# Pairing a minibinder with an edge strand of acylphosphatase

An exposed β-strand offers backbone hydrogen bonds that almost any partner strand could satisfy, so recognition depends on the side chains around them. At this site on a eukaryotic acylphosphatase, they mix hydrophobic groups with arginines and a glutamate, and our 75-residue minibinder has to accommodate both kinds of chemistry. All structures and binding outcomes here are computed, and none comes from an assay.

Target sequence: MAARKALMSVDYEVFGRVQGVFFRKYTWKKALELKLVGWVKNTKKNTVVGQVQGEKSNVERMKEWLTRTGSPSSRIERCVFSNEINIPTLNFKSFEIVRK

Starting binder: DDFRITLEGRYIYIRRGGALVVLNLTEAFRAARASRFSPESRRERRRAYRYVRRHYRGRLSRRVLRAIRDLLLAQ

Co-folded model of the target and the binder:
């Protein structure tokens, strides 16, 4: 009970060569691998944004992946994480790619 | 304005409150490469700082940029 793993939520924005390189598809795959829920989309300013929620250690692994790896053809220059908070329950049922 | 800044490999972590900004300096070090010498030479670190300053002026405060300079050029 009190030793339950904390659920975390974090928003992200990824800068660099991150559109047109399947970044959202690989983000979706990685989120499923790490048992995370949330969403990812492209923005009009050529960035990728989203939100991930799940067990704290897996959220940290996702942050590392978004920072250092990304999709094979991507070139990640900067990543901003914000609104990193503990949450009592997940706010999404799955991880979705938001198109447009 | 309290922040913590750290360097791990080619990644700079800037933490302030509930926000984290991670700069991936792979391009900065690649662009700063003088030759196939040590990738962590002072010359390469100075060129990487100039890259960071040019690309992040106006997006990072002067205090943060100064801290990055000190982190890269300390020693």
């Amino acid at each position: 009970m009190a030793a339950r793993k904390a659920l975390m939520s974090v928003d992200y924005e990824v800068f660099g060569r991150v559109q047109g390189v399947f970044f959202r598809k690989y983000t979706w795959k990685k989120a499923l691998e790490l048992k995370l829920v949330g969403w990812v989309k492209n923005t009009k300013k050529n960035t990728v944004v989203g939100q991930v929620q799940g067990e704290k250690s897996n959220v940290e692994r996702m942050k590392e992946w978004l920072t250092r790896t990304g999709s094979p053809s991507s070139r990640i220059e900067r990543c901003v994480f914000s609104n990193e908070i503990n949450i009592p329950t997940l706010n999404f049922k799955s991880f979705e790619i938001v198109r447009k | 304005d309290d922040f913590r800044i750290t360097l791990e490999g080619r990644y700079i972590y800037i933490r302030r409150g509930g926000a984290l900004v991670v700069l991936n300096l792979t391009e900065a070090f690649r662009a700063a490469r003088a030759s196939r010498f040590s990738p962590e030479s002072r010359r390469e670190r100075r060129r990487a700082y100039r890259y960071v300053r040019r690309h992040y002026r106006g997006r990072l405060s002067r205090r943060v940029l100064r801290a990055i300079r000190d982190l890269l050029l300390a020693q």

The binder's third strand pairs with the target's, with L20, V22 and N24 making backbone hydrogen bonds to target F81, C79 and E77, respectively. Binder E8, Y11 and Y13 meet the target helix bearing T67 and R68. The binder's helices supply E27, against target R75, and Y56, against target R78. Each variant is made from the running best, initially this starting design.

## The pairing strand and its flanks

When Y11N+G18I+A19G+E27R is applied, predicted binding weakens sharply. No reliable complex emerges, so we can only reason from the old contacts. Asparagine cannot replace the broad ring that binder Y11 lays on target T67 and R68, and E27R puts a positive charge beside target R75. The swaps at 18 and 19, which only graze target F81, may also disturb the turn into the pairing strand.

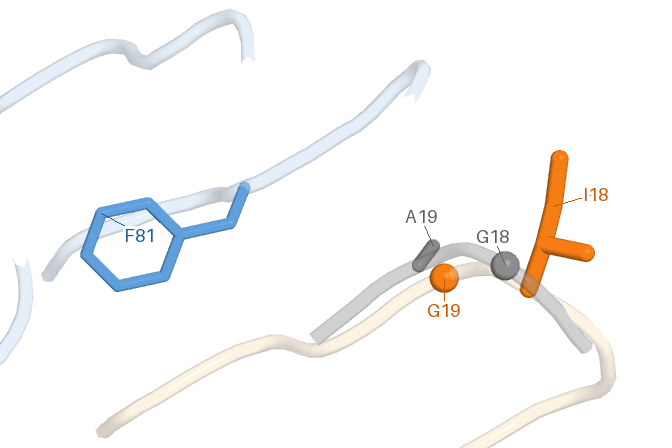
G18I and A19G near target F81, with old side chains in gray, new ones in orange and target residues in blue. In every panel, a dashed line is a polar contact in that particular model; some don't hold up in repeat predictions, and the text doesn't count them.

All told, the L20I+L23M variant is predicted to bind more weakly. Binder M23 still rests on target R78, and I20 keeps the backbone bond to target F81, but its side chain no longer lies against that ring. Isoleucine branches closer to the backbone than leucine, which may cost it the necessary reach.

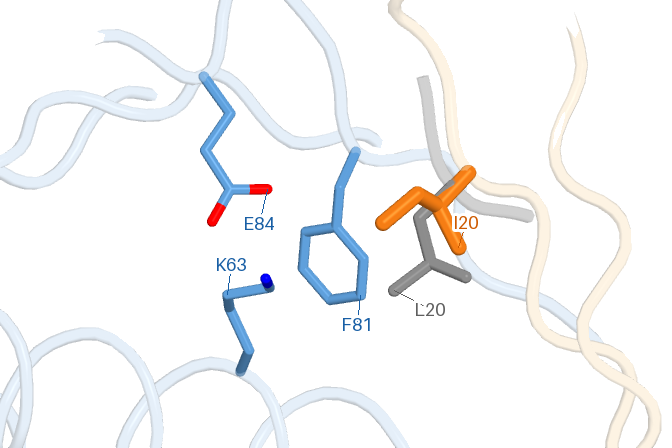
L20I with target K63, F81 and E84.

Where E8K+L20F is made, the binder's computed affinity falls steeply. The model finds no convincing way to dock it. Lysine replaces binder E8's salt-bridging carboxylate with a charge that would repel target R68, while phenylalanine may crowd target F81. Either could be responsible.

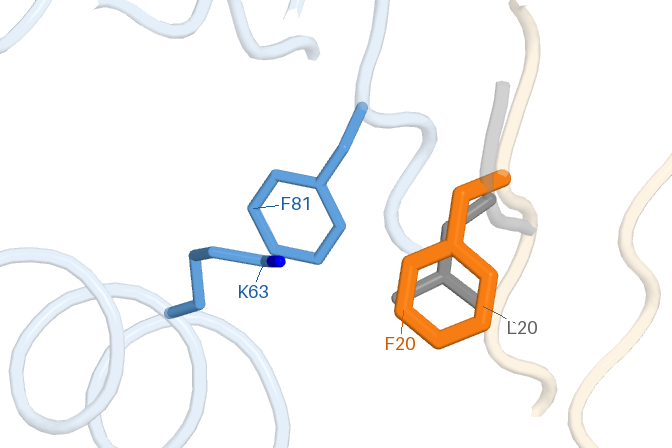
L20F with target K63 and F81.

## The helices and the edges of the sheet

Carrying A32E+H55R, the binder is predicted to bind better, and it becomes the running best. Binder H55 had no lasting contact, whereas the longer, reliably charged arginine forms a salt bridge with target E77. Position 32 stays off the interface, so the bridge is the likelier explanation, although neither swap is tried alone.

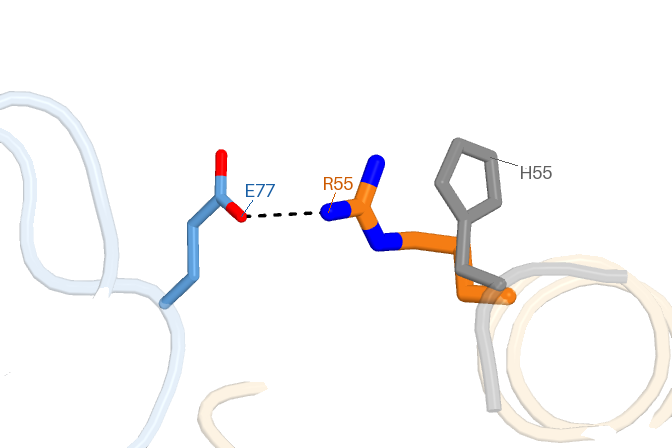
H55R with target E77.

If E8N+Y13F+Y56S goes ahead, the running best is expected to remain the better binder. Each swap removes a contact. Binder N8 lacks the charge that paired with target R68, F13 lacks the hydroxyl that hydrogen-bonded to it, and S56 lacks the ring that covered target R78. We cannot apportion the loss among them.

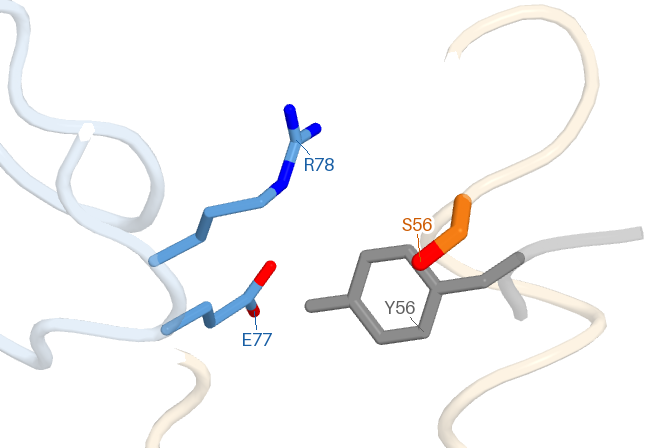
Y56S with target E77 and R78.

The A19V+E44D variant is about level with the running best in predicted binding, and is not kept. Valine extends the binder's glancing contact with target F81 and S82 to V80, while position 44 remains out of contact. Elsewhere, binder V22 loses its packing on target F81, and binder E27 its salt bridge to target R75, which may offset any small gain.

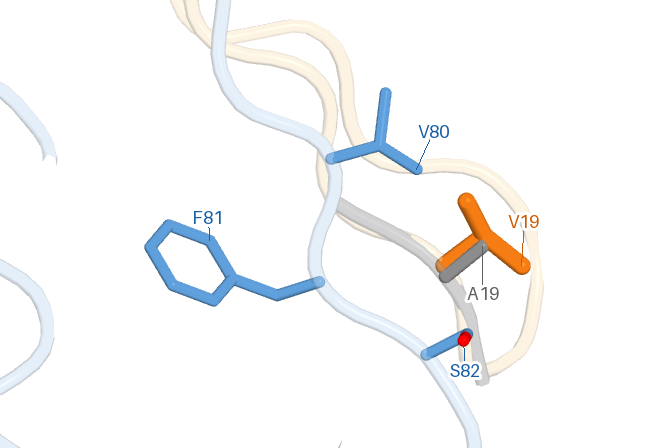
A19V with target V80, F81 and S82.

## The two ends of the pairing strand

When G17N+A19V+N24S is applied, binding should strengthen, and all three swaps are carried forward. Binder N17 makes no persistent contact, and V19 again just brushes the target. S24 gives up asparagine's hydrogen bond and packing with target I76, but keeps the backbone bond and packing with target E77. The contacts do not explain the gain, though a smaller side chain may let the strands settle together more easily.

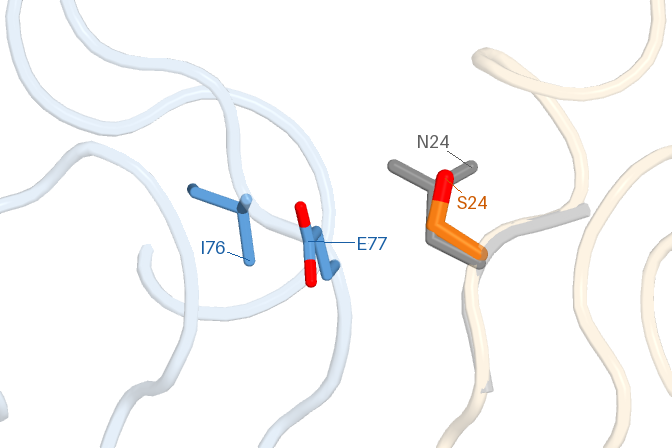
N24S with target I76 and E77.

All told, the L20Y+R30K+Y56F variant binds much more weakly in the prediction. Binder Y20 keeps its contacts with target F81 and adds packing and a hydrogen bond to target K63. F56 still covers target R78, and K30 lets go of target R75, against which binder E27 now packs. Little here accounts for so large a drop, and the added contacts evidently guarantee nothing.

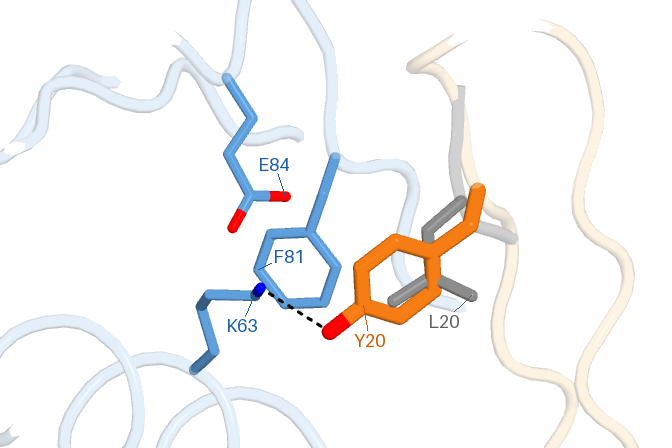
L20Y with target K63, F81 and E84.

## The face around target R78

Where E8D+L23E+Y56L+R59E is made, predicted affinity drops a long way. Acids near target R78 look attractive, but binder E23 only packs against it, with no salt bridge, and E59 makes no stable contact. The shorter D8 loses target R68, and L56 loses R78. Binder E27 gains packing on target I76, but binder R15 and R55 now sit near the like charges of target K63 and R78. Lost contacts and new repulsions plausibly add up.

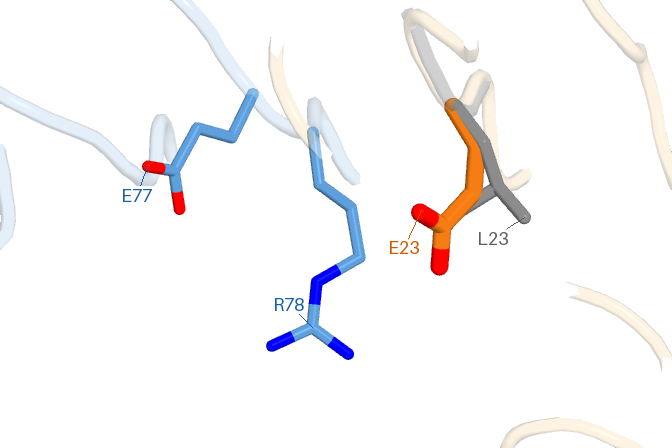
L23E with target E77 and R78.

Carrying V19L+V22I+S24L+E27F, the binder is predicted to bind far worse than the running best. It has no dependable docked structure. Three swaps add bulk along the pairing strand, including at 22 and 24, which bond to the target's backbone, and E27F removes the salt bridge to target R75. No single swap can be blamed.

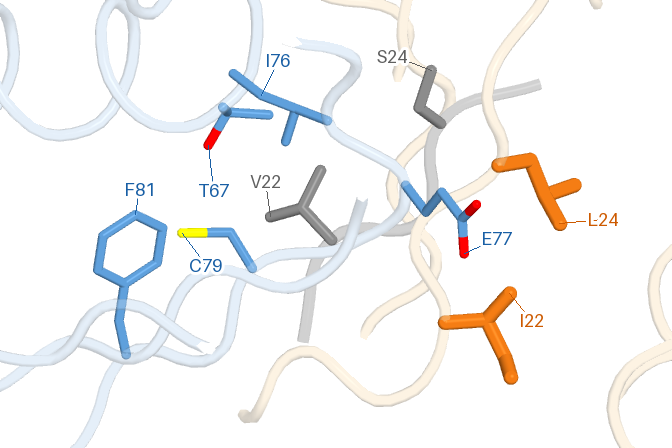
V22I and S24L, overlaid on the earlier design's pose, with target T67, I76, E77, C79 and F81.

If R10K+L23I goes ahead, the running best should be roughly matched, so it stays in place. Position 10 is off the interface with either basic residue. Binder I23 only skims target E77 and R78, where leucine rested on R78, so that packing seems to matter little in this setting.

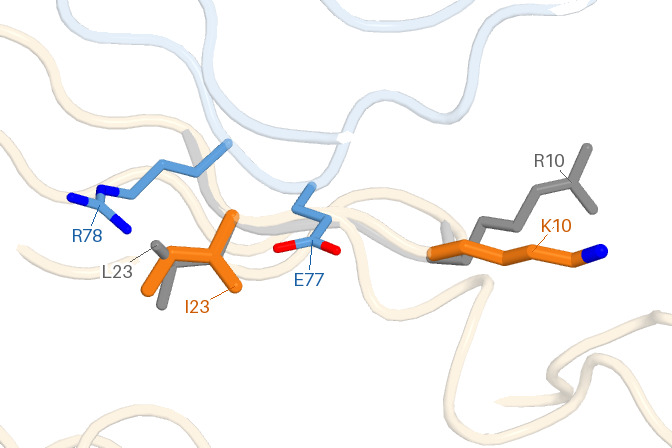
L23I and R10K with target E77 and R78.

The I5V+V21I+L23I+A28L variant is a stronger predicted binder, and takes over as the running best. Binder I21 reaches target R78 as well as V80, and I23 now sits properly on R78. Isoleucine suits a β-strand and can cover the aliphatic stem of an arginine. Binder V5 and L28 do not engage the target, but may adjust the fold, since binder E27 gains packing on target R75, I76 and E77. The credit belongs to the set.

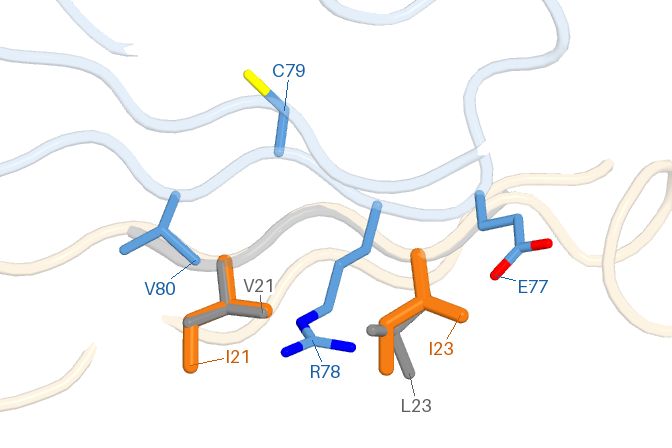
V21I and L23I with target E77, R78, C79 and V80.

## The strand's center and the first helix

When V22D+R30W is applied, binding should weaken drastically. The model cannot place the binder with any certainty. Binder V22 packed on target T67 and bonded to the backbone of target C79. Aspartate is a poor strand former and would probably bury a charge there. Tryptophan also replaces the binder arginine lying along target R75, so the aspartate is only the leading suspect.

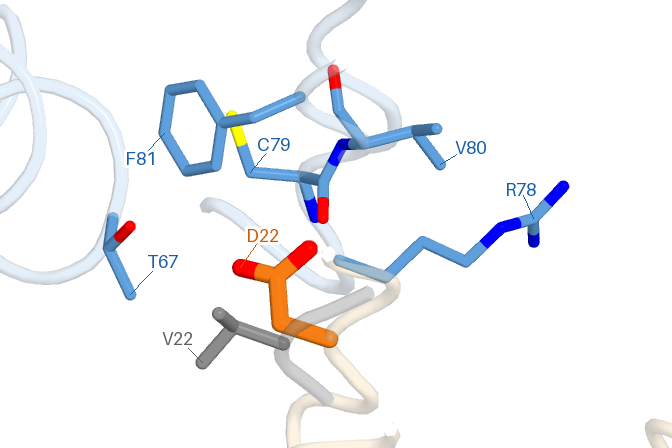
V22D, overlaid on the earlier design's pose, with target T67, R78, C79, V80 and F81.

All told, the E27R+Y56F variant is computed to bind far more weakly. Binder R27 gains a salt bridge with target E77, but loses packing on target I76 and brings positive charge close to target R75, from which binder R30 loses its packing. F56 retains its contact with target R78. Repulsion is a reasonable inference, but Y56F has now appeared in two large losses, and the missing hydroxyl may matter too.

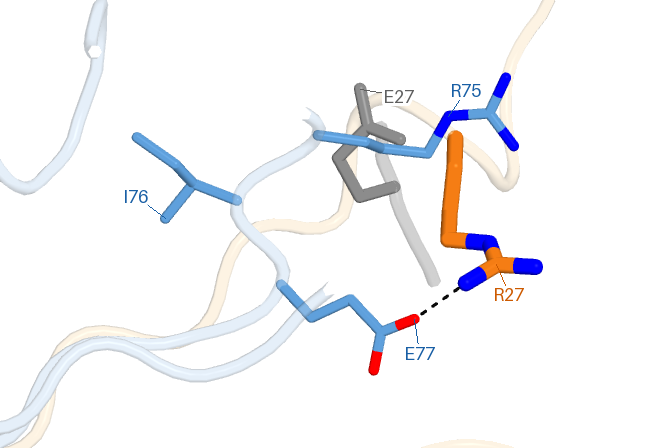
E27R with target R75, I76 and E77.

Where R10K+V22I+A31R is made, the binder's predicted affinity climbs, giving a new running best. Binder I22 keeps the contacts with target T67 and C79, and its extra carbon restores packing on target F81. R31 forms a salt bridge to target E77 that alanine could not make, while K10 stays clear of the target. Both new contacts could contribute, and V22I is evidently acceptable despite its earlier appearance in a losing variant.

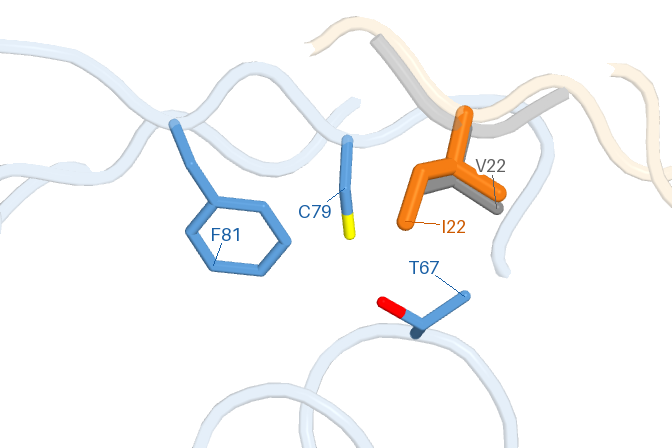
V22I with target T67, C79 and F81.

## The contacts with target T67 and E77

Carrying Y11F+S24M, the binder is expected to bind much worse than the running best. Binder F11 packs on target T67 and R68 as tyrosine did. M24 keeps the backbone bond and spreads across target T67, I76, E77 and R78, but binder R31 loses its salt bridge to E77. The bulkier side chain may push the partners out of their preferred fit, though the tyrosine hydroxyl could also count.

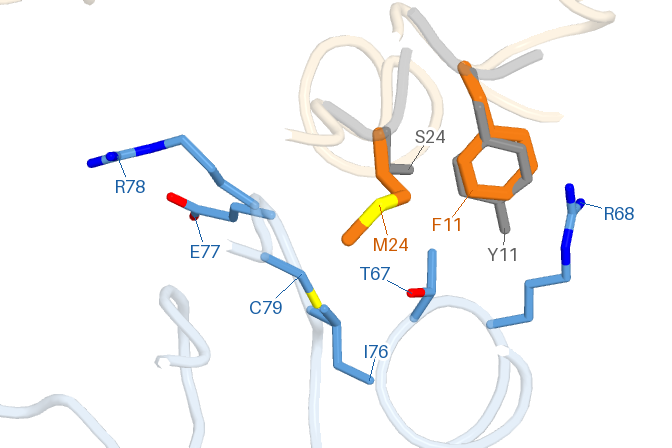
S24M and Y11F with target T67, R68, I76, E77, R78 and C79.

If E8N+S24N+R31P goes ahead, the running best will be much the better binder by prediction. Binder E8 has no stable contact left to lose by now, and N24 recovers its hydrogen bond to the backbone of target I76. P31, however, removes a salt bridge to target E77, and binder R30 comes away from target R75. Proline lacks the amide hydrogen that a helix needs, so distortion of the first helix is a likely cause.

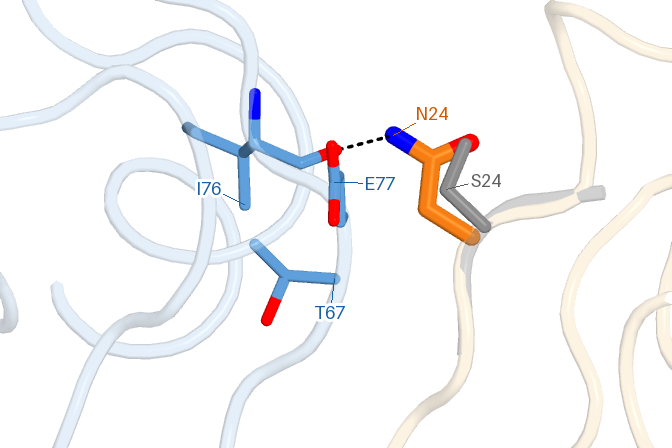
S24N with target T67, I76 and E77.

The Y11K+E27Q variant is a far weaker predicted binder than the running best. No trustworthy complex is found. Lysine replaces the binder ring on target T67 and R68 with a flexible cation next to that arginine. Glutamine keeps the shape of binder E27 but drops its negative charge near target R75. Both plausibly make the binder less welcome on this basic surface.

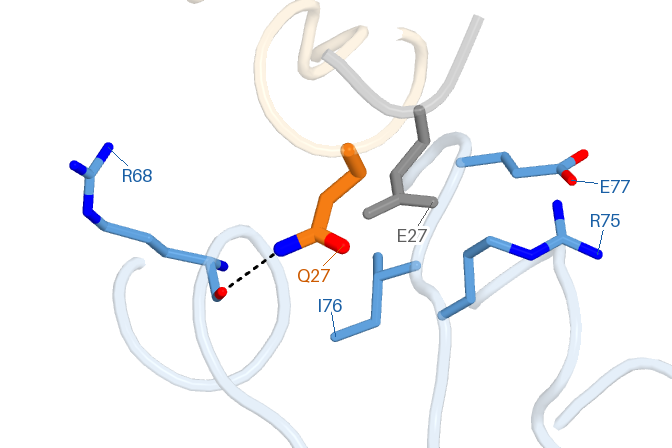
E27Q with target R68, R75, I76 and E77.

## What this target wants from a binder

The best design overall carries I5V+R10K+G17N+A19V+V21I+V22I+L23I+N24S+A28L+A31R+A32E+H55R. It is predicted to bind far better than the start, with a confidently modelled interface.

Final binder: DDFRVTLEGKYIYIRRNGVLIIISLTELFRRERASRFSPESRRERRRAYRYVRRRYRGRLSRRVLRAIRDLLLAQ

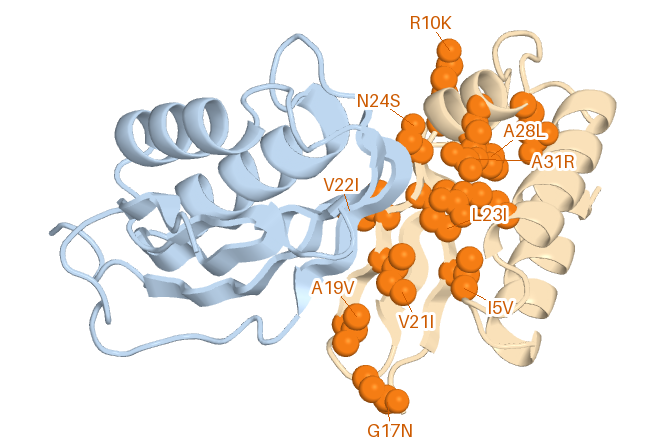
The whole final complex, with the target pale blue, the binder pale orange and side chains that differ from the start as orange spheres.

The predictions favor a binder strand that pairs through positions 20, 22 and 24 with the backbone of target F81, C79 and E77. Its side chains are best kept aliphatic, with leucine at 20 against target F81, isoleucine at 22 against T67 and F81, and isoleucines at 21 and 23 over R78, the former also reaching V80. Position 24 does best with a small residue, serine.

Around that strand, the predictions favor binder tyrosines at 11 and 13 for the target's T67 and R68 patch, and at 56 for R78. Charge needs precise placement, with binder arginines at 31 and 55 pairing with target E77 and glutamate at 27 beside target R75. Some like-charge proximity is tolerated, since binder R30 and R59 remain near target R75 and R78.

The swaps to avoid, with the caution that each was tried alongside others, are aromatics at 20, acids at 22 or 23, bulk at 24, proline in the first helix, new positive charges facing target R68 or R75, and loss of the interface tyrosines or E27.